# Pairing a minibinder with a strand of a DUF4258 protein

An exposed β-strand offers backbone hydrogen bonds that a binder can satisfy with a strand of its own. The chemical problem lies in the side chains, which must fit among aromatic rings, acids and arginines without disturbing that pairing. Here the target is a DUF4258 domain-containing protein from a Deltaproteobacteria bacterium, and the binder has 70 residues.

Target sequence: MATKLEDLLKLEGVVGCAAWRPMGRGKRPQIIDAKGEMMEHAVDMASAWCEFDLFTASQQCAIYERYTKHERFYPAEAIFIRGSEYSVIAVYSKKGDHMVSVFVANYARPNFWKLTEEMMEVDANQ

Starting binder: GKYNFKFAFIYIDDKKKNLKYSIFALLNFKVDDSEESKEKVNKVIYKIIDYIDKYKRPPSPEELEEIKKV

Predicted structure:
């Protein structure tokens, strides 16, 4: 059974979370759902930043893969954005057809492996 | 099985009311199913975060390789 988006709020340091779809260049990401303490405009902005940076990182991965020809580097699997008070971490869900992001307080140090594994199990359309 | 994880790290200084810039660091980890491998990834990520918080720049390739040794 897929994890509910709001269950991520139970994880260490997570103060907000969102599920969203990338819509491509020049378009705003579609917010499917958002939970927790973050304001709507912060969720919108963070999702746009995550979409842009994930695209950029994936292109860098593709360039690296092309020139080395011996490693699978594409695509980027996670984006981490470090702000002054909180961080945003985003991954593509294995269970839903969407991205999942969390907002983590900077004083917290959750296990990134466990956090991203839980995020990948979220299906916001259930 | 063996996995490659790619993390991109972006720094945004939102408290000064000016975005200074995104700091991008691309990480390639081979991660197996062992708990030791998973813990190493977590330690490396936080060492990179500590570096960026302190110096406001990504580690150089040489510095990154040193961080990965822990």
């Amino acid at each position: 059974m897929a994890t509910k988006l709001e269950d991520l709020l139970k994880l260490e340091g997570v103060v907000g979370c969102a599920a969203w779809r990338p819509m491509g260049r020049g378009k705003r990401p579609q917010i499917i759902d958002a939970k927790g303490e973050m304001m709507e405009h912060a969720v919108d902005m963070a999702s746009a930043w995550c979409e842009f940076d994930l695209f950029t990182a994936s292109q860098q991965c593709a360039i690296y893969e092309r020139y080395t020809k011996h490693e699978r580097f594409y695509p980027a699997e996670a984006i981490f954005i470090r702000g002054s008070e909180y961080s945003v971490i985003a991954v593509y869900s294995k269970k839903g057809d969407h991205m999942v992001s969390v907002f983590v307080a900077n004083y917290a140090r959750p296990n990134f492996w466990k956090l991203t594994e839980e995020m990948m199990e979220v299906d916001a359309n259930q | 099985g063996k996995y490659n994880f790619k993390f991109a790290f972006i720094y945004i200084d939102d408290k000064k009311k000016n975005l200074k810039y995104s700091i991008f660091a691309l990480l390639n980890f081979k991660v197996d199913d062992s708990e030791e491998s998973k813990e190493k990834v977590n330690k490396v990520i936080y060492k990179i975060i500590d570096y960026i918080d302190k110096y406001k720049r990504p580690p150089s390739p040489e510095e990154l390789e040193e961080i990965k040794k822990v």

The binder's first strand pairs with the target from E77 to R82, flanked by the binder's second strand and a helix. All structures and binding effects here are model predictions, not experimental findings. Edited positions always belong to the binder, and each mutant is compared with the baseline, the best design so far.

## F to L at positions 7 and 9, D to N at position 53

F7 rests on target A78 and F9 on target F80, while binder D53 forms a salt bridge with target R82. Predicted affinity rises, and this mutant becomes the baseline. L7 additionally reaches target I79 and F112, L9 retains F80, and N53 has no consistent partner. Leucine may fit this surface better, though no edit is isolated.

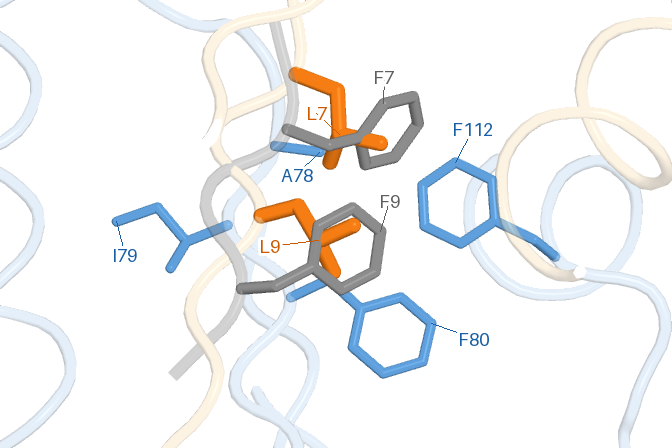
F to L at positions 7 and 9, with old side chains gray, new ones orange and target A78, I79, F80 and F112 blue. Throughout, dashed lines are the polar contacts of just the one model drawn; the discussion ignores those that don't recur across predictions.

## Y to R at position 3, K to R at position 6, D to N at position 14

Y3 touches target W113, K6 engages target Y74, E77 and A78, and D14 meets target G83 and S84. The mutant is expected to be a stronger binder, so all three edits stay. R3 keeps W113 and adds a possibly helpful salt bridge to target E77. R6 reaches target F73 and the R72 backbone, while N14 still hydrogen-bonds to S84.

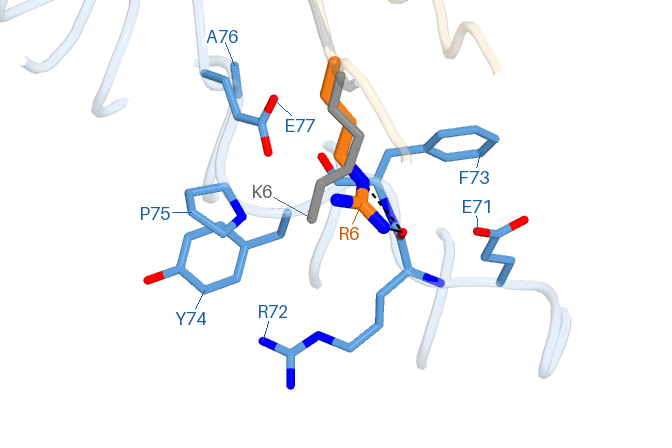
K to R at position 6, beside the target loop from E71 to E77.

## L to Y at position 7, V to Y at position 41

L7 sits against target A78, I79 and F112, and V41 also meets F112. Predicted affinity falls sharply. Y7 trades its partners for target F80, Y41 spans target F112 and W113, and backbone pairing with target E77 is lost. Two added rings probably crowd this region.

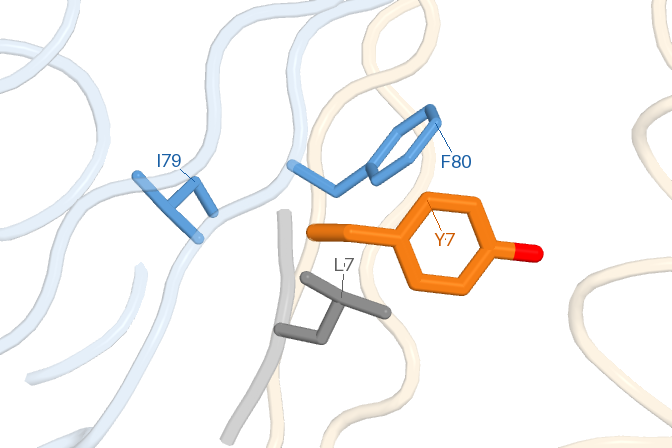
L to Y at position 7 near target I79 and F80, with the old binder overlaid on the new pose.

## Y to D at position 11

Y11 lies against target R82. This mutant is far inferior by the score. D11 hardly reaches the arginine and forms no salt bridge, suggesting that a short acid cannot replace the broad surface of a ring.

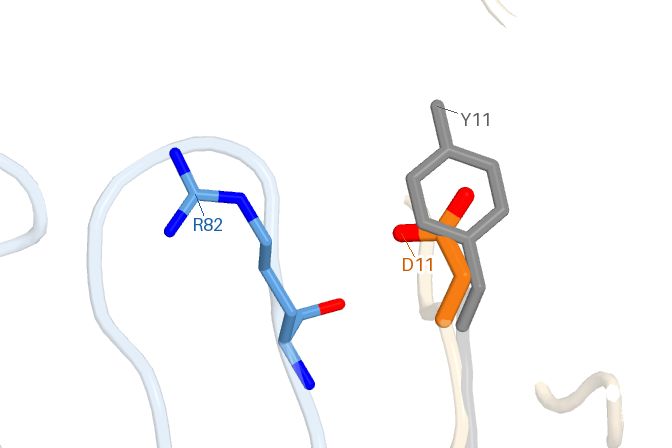
Y to D at position 11, beside target R82.

## R to M at position 6

R6 touches target F73, hydrogen-bonds to the target's R72 backbone and pairs with target E77 and A78. A weaker binder is expected. M6 contacts target C61 and F73 but loses the R72 bond and the A78 pairing. This loop seems to prefer a side chain that can donate hydrogen bonds.

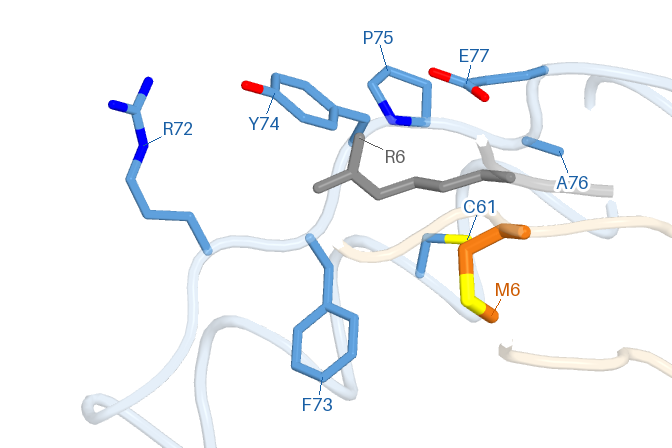
R to M at position 6, near target C61 and the loop from R72 to E77.

## I to K at position 10, N to T at position 14, L to Y at position 19

I10 contacts target D53 and I81, N14 bonds to target S84, and L19 touches target W49. Predicted affinity falls. K10 gains a salt bridge to D53 and T14 adds bonds to S84, but Y19 leaves W49, and binder I23 loses target T56 and A57. The polar gains may not repay the lost packing.

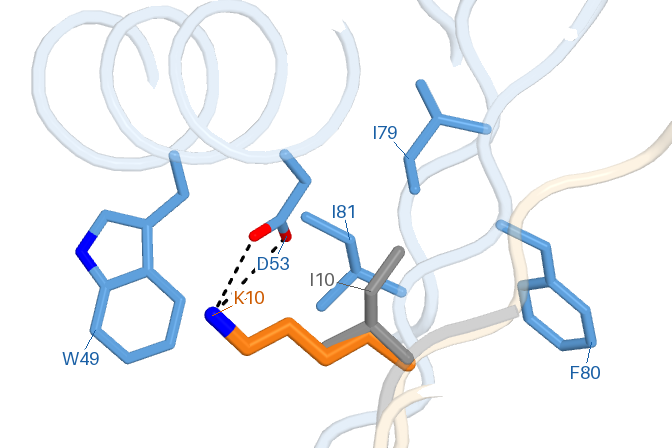
I to K at position 10, among target W49, D53 and I81.

## R to K at position 6, Y to L at position 46

R6 engages target R72 and F73, while Y46 lies on target R109 and P110, bonding to the latter's backbone. The mutant is level by the score, and the baseline stands. K6 shifts to target Y74 with strand pairing intact, and L46 touches target R109 and F112. Either both edits are tolerated or their effects cancel.

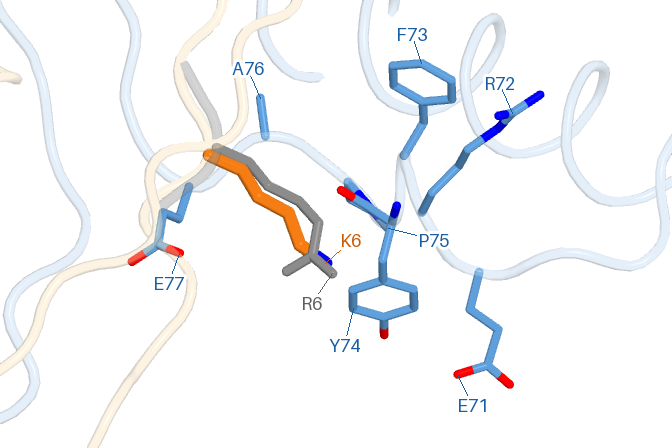
R to K at position 6, along target residues E71 to E77.

## F to W at position 5, N to Y at position 42, I to V at position 45

F5 nestles among target A78, F112 and W113. N42 hydrogen-bonds to target N111 and the backbone just beyond, and I45 touches target F80 and F112. A much weaker binder is expected, and the model cannot place it reliably. All three edits surround target F112, which hints that this patch is sensitive to shape.

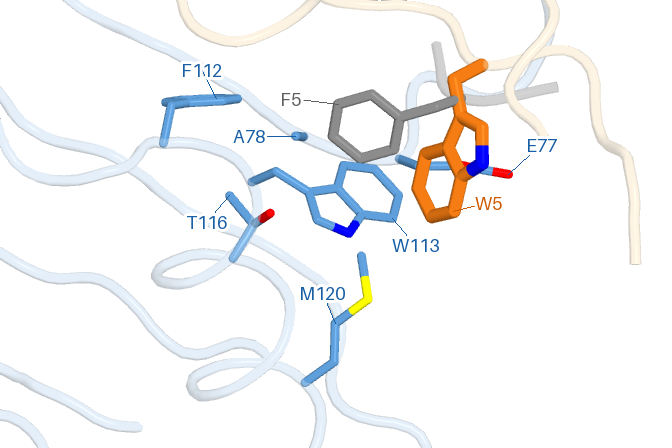
F to W at position 5 near target F112 and W113, with the mutant overlaid on the earlier pose.

## A to K at position 8

A8 pairs through its backbone with target A78 and F80. By the score, the mutant is inferior. K8 keeps that pairing and forms a salt bridge with target D53, but binder I23 loses target T56 and A57. The long side chain probably intrudes where the binder's second strand meets the target helix.

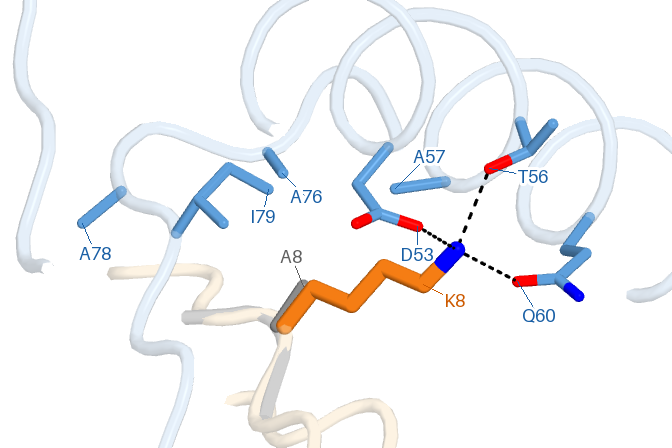
A to K at position 8, near target D53, T56, A57 and I79.

## F to M at position 5, I to K at position 45, N to W at position 53

F5 and I45 both contact target F112, and in this baseline N53 hydrogen-bonds to target R82. Predicted affinity falls steeply, with no dependable binding geometry. Placing lysine's charge against aromatic rings is a plausible cause, but the other edits could contribute.

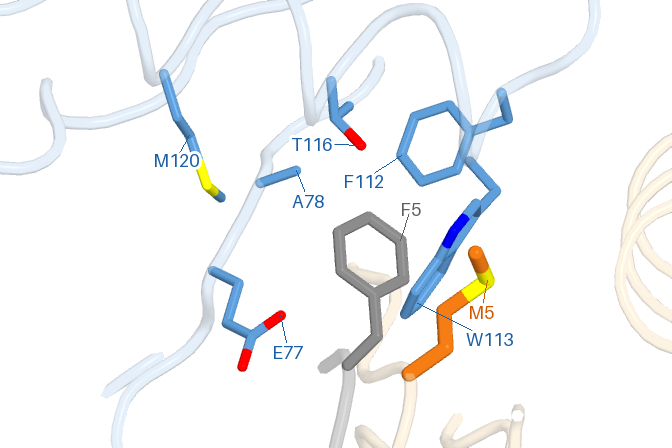
F to M at position 5, near target A78, F112 and W113.

## Y to K at position 46

Y46 covers target R109 and P110 and bonds to the P110 backbone. The mutant is superior by the score and becomes the baseline. K46 only grazes those residues, while binder F5 gains target E77 and binder N28 bonds to target E71. The ring is evidently dispensable, but the contacts do not clearly explain the improvement.

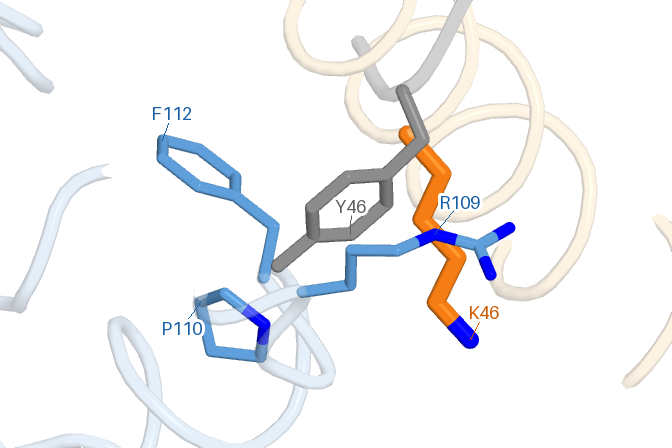
Y to K at position 46, beside target R109, P110 and F112.

## R to S at position 3, Y to H at position 11, I to K at position 12

R3 touches target W113 and lies near the similarly charged target K94. Y11 rests on target R82, and I12 on target W49 and I81. The mutant is expected to be a weaker binder. S3 has no lasting contact, H11 retains R82, and K12 exchanges W49 for a salt bridge with target D53. Uncovering both tryptophans may outweigh that bridge.

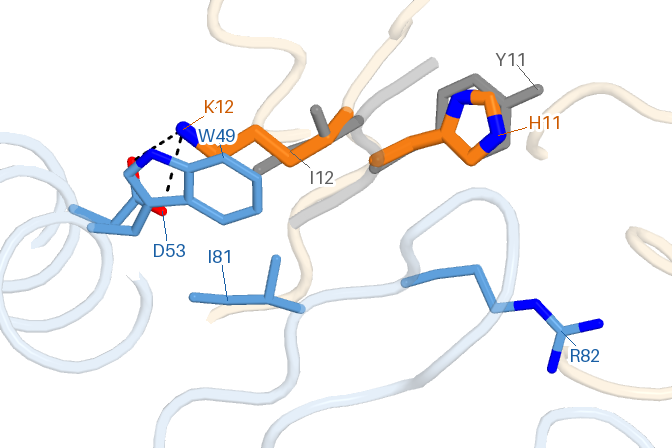
I to K at position 12 and Y to H at position 11, with target W49, D53, I81 and R82.

## I to Y at position 49

I49 leans on target F80. Predicted affinity falls a long way. Y49 reaches farther, touching target R109 and bonding to the target backbone at A105 and N106, but binder R3 loses target W113 and binder N42 loses packing on target N111. The larger ring may push the helix out of position.

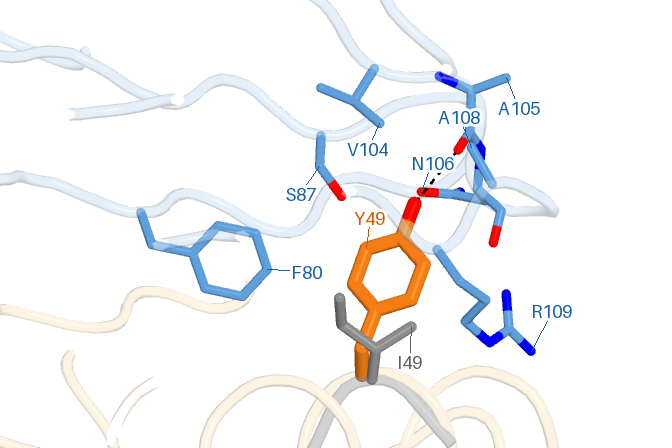
I to Y at position 49, among target F80, A105, N106 and R109.

## Y to F at position 11, I to E at position 23

Y11 contacts target R82, and I23 lies along target T56, A57 and Q60. This pair is inferior by the score. F11 stays on R82, whereas E23 loses steady contact with the helix. A charge replacing nonpolar packing is the likelier cause, though neither edit is tested alone.

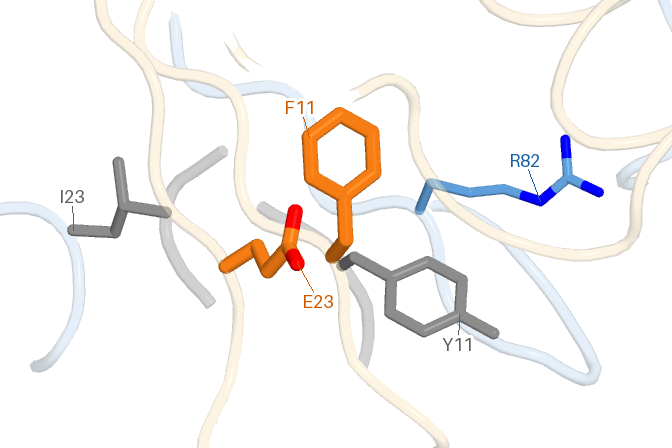
I to E at position 23 and Y to F at position 11, with target R82 and the old binder overlaid on the new pose.

## R to N at position 6, L to M at position 9

In this baseline R6 runs along target F73 and Y74 and forms a salt bridge with target E77. L9 touches target F80. Predicted affinity rises, and both edits are carried forward. N6 hydrogen-bonds to E77 with strand pairing preserved, M9 retains F80, and binder F5 gains target M120. A compact amide may let the strand settle more snugly, although methionine could share the credit.

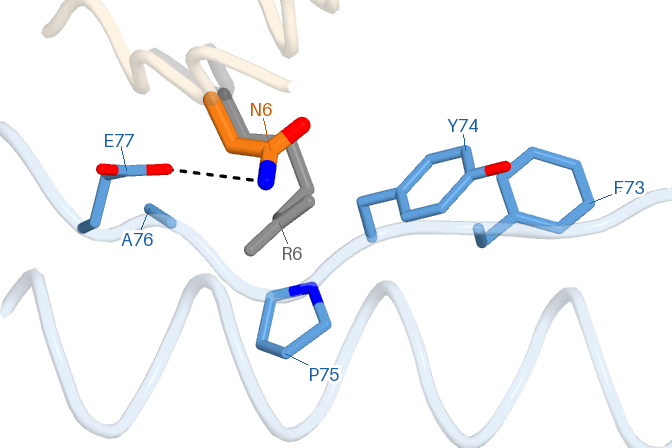
R to N at position 6, beside target residues F73 to E77.

## D to F at position 13, I to V at position 45, D to F at position 50

D13 hydrogen-bonds to target S84, I45 contacts target F112, and D50 forms a salt bridge with target R109. The result is far inferior by the score. V45 touches target F80 and F112, but neither phenylalanine finds a stable partner. Losing both polar anchors probably matters most.

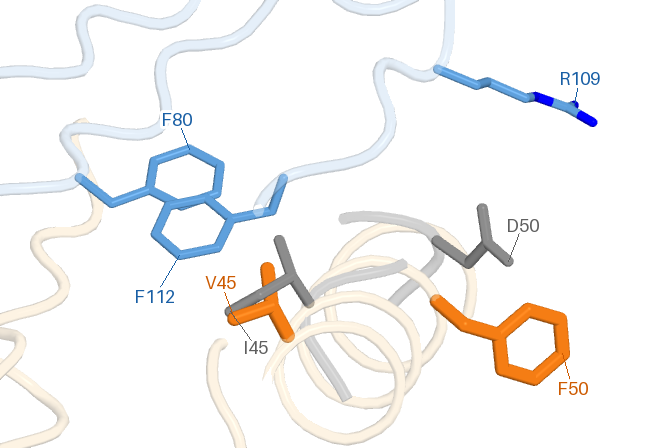
I to V at position 45 and D to F at position 50, with target F80, R109 and F112.

## I to E at position 12, N to D at position 28, D to A at position 50

I12 sits on target W49 and I81, N28 touches target Y74, and D50 pairs with target R109. The mutant is expected to be a far weaker binder. E12 keeps only its backbone bonding to target R82, D28 scarcely meets the loop, and A50 loses R109. Each edit gives up a contact, so the cost may be shared.

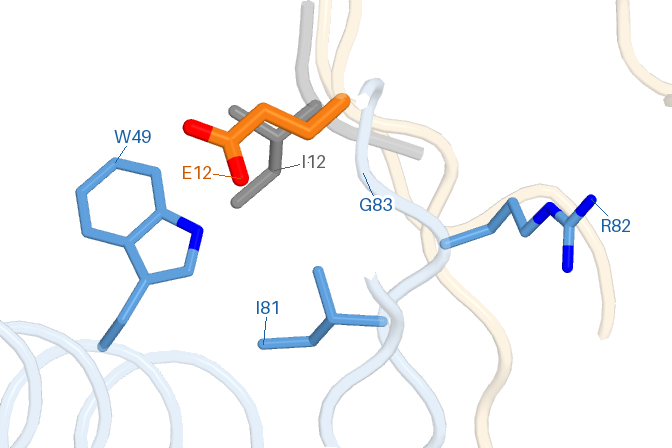
I to E at position 12, near target W49, I81, R82 and G83.

## A to F at position 8, M to Y at position 9, L to S at position 26

A8 pairs with target A78 and F80, M9 rests on F80, and L26 touches target A57. Predicted affinity falls. F8 reaches target A57, C61 and A76, Y9 keeps F80, and S26 loses contact. Binder N6 also loses its side-chain bond to target E77. As with lysine, bulk at position 8 may displace neighbors.

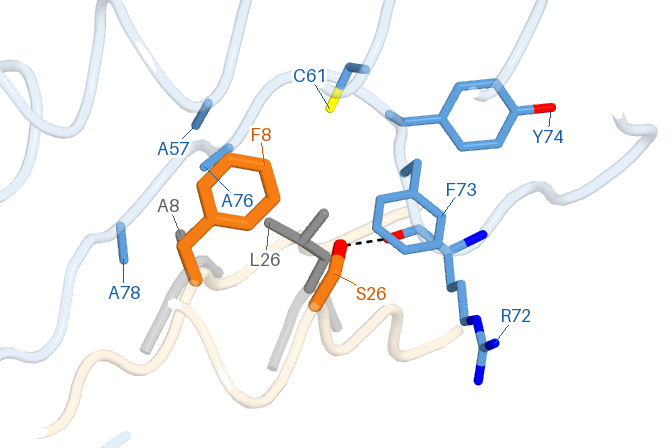
A to F at position 8 and L to S at position 26, near target A57, C61 and A76.

## The resulting design

The best design overall is the mutant that introduces N6 and M9, and it also carries R3, L7, N14, K46 and N53. It is far superior to the start by the score, with a confidently predicted interface.

Final binder: GKRNFNLAMIYIDNKKKNLKYSIFALLNFKVDDSEESKEKVNKVIKKIIDYINKYKRPPSPEELEEIKKV

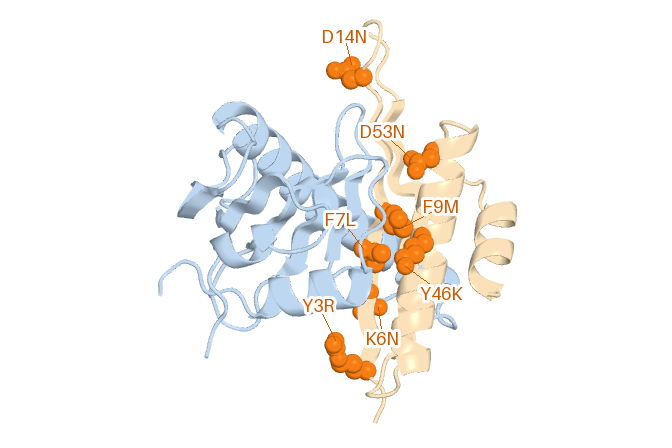
The final complex, with the target pale blue, the binder pale orange and side chains changed from the start as orange spheres.

## What this target wants

The predictions favor intact backbone pairing between binder positions 6, 8, 10 and 12 and target E77, A78, F80 and R82. Along that strand they favor a polar hydrogen-bond donor at 6, a small residue at 8 and a ring at 11 against target R82.

Nonpolar packing appears to carry the flanks, although much of this evidence comes from combined edits. Binder F5, L7, M9, I45 and I49 cover the patch formed by target A78, F80, F112 and W113. Binder I10 and I12 meet target I81, I12 also covers target W49, and I23 and L26 lie on target A57. The polar contacts worth preserving join binder D13 to target S84, N42 to target N111 and D50 to target R109. Position 46 needs no ring.

The predictions disfavor added bulk at 8 or 49, tyrosines at 7 and 41 together, and charges replacing the interface isoleucines. Every mutant that gains a salt bridge to target D53 has lower predicted affinity, so judge a new contact by what it displaces.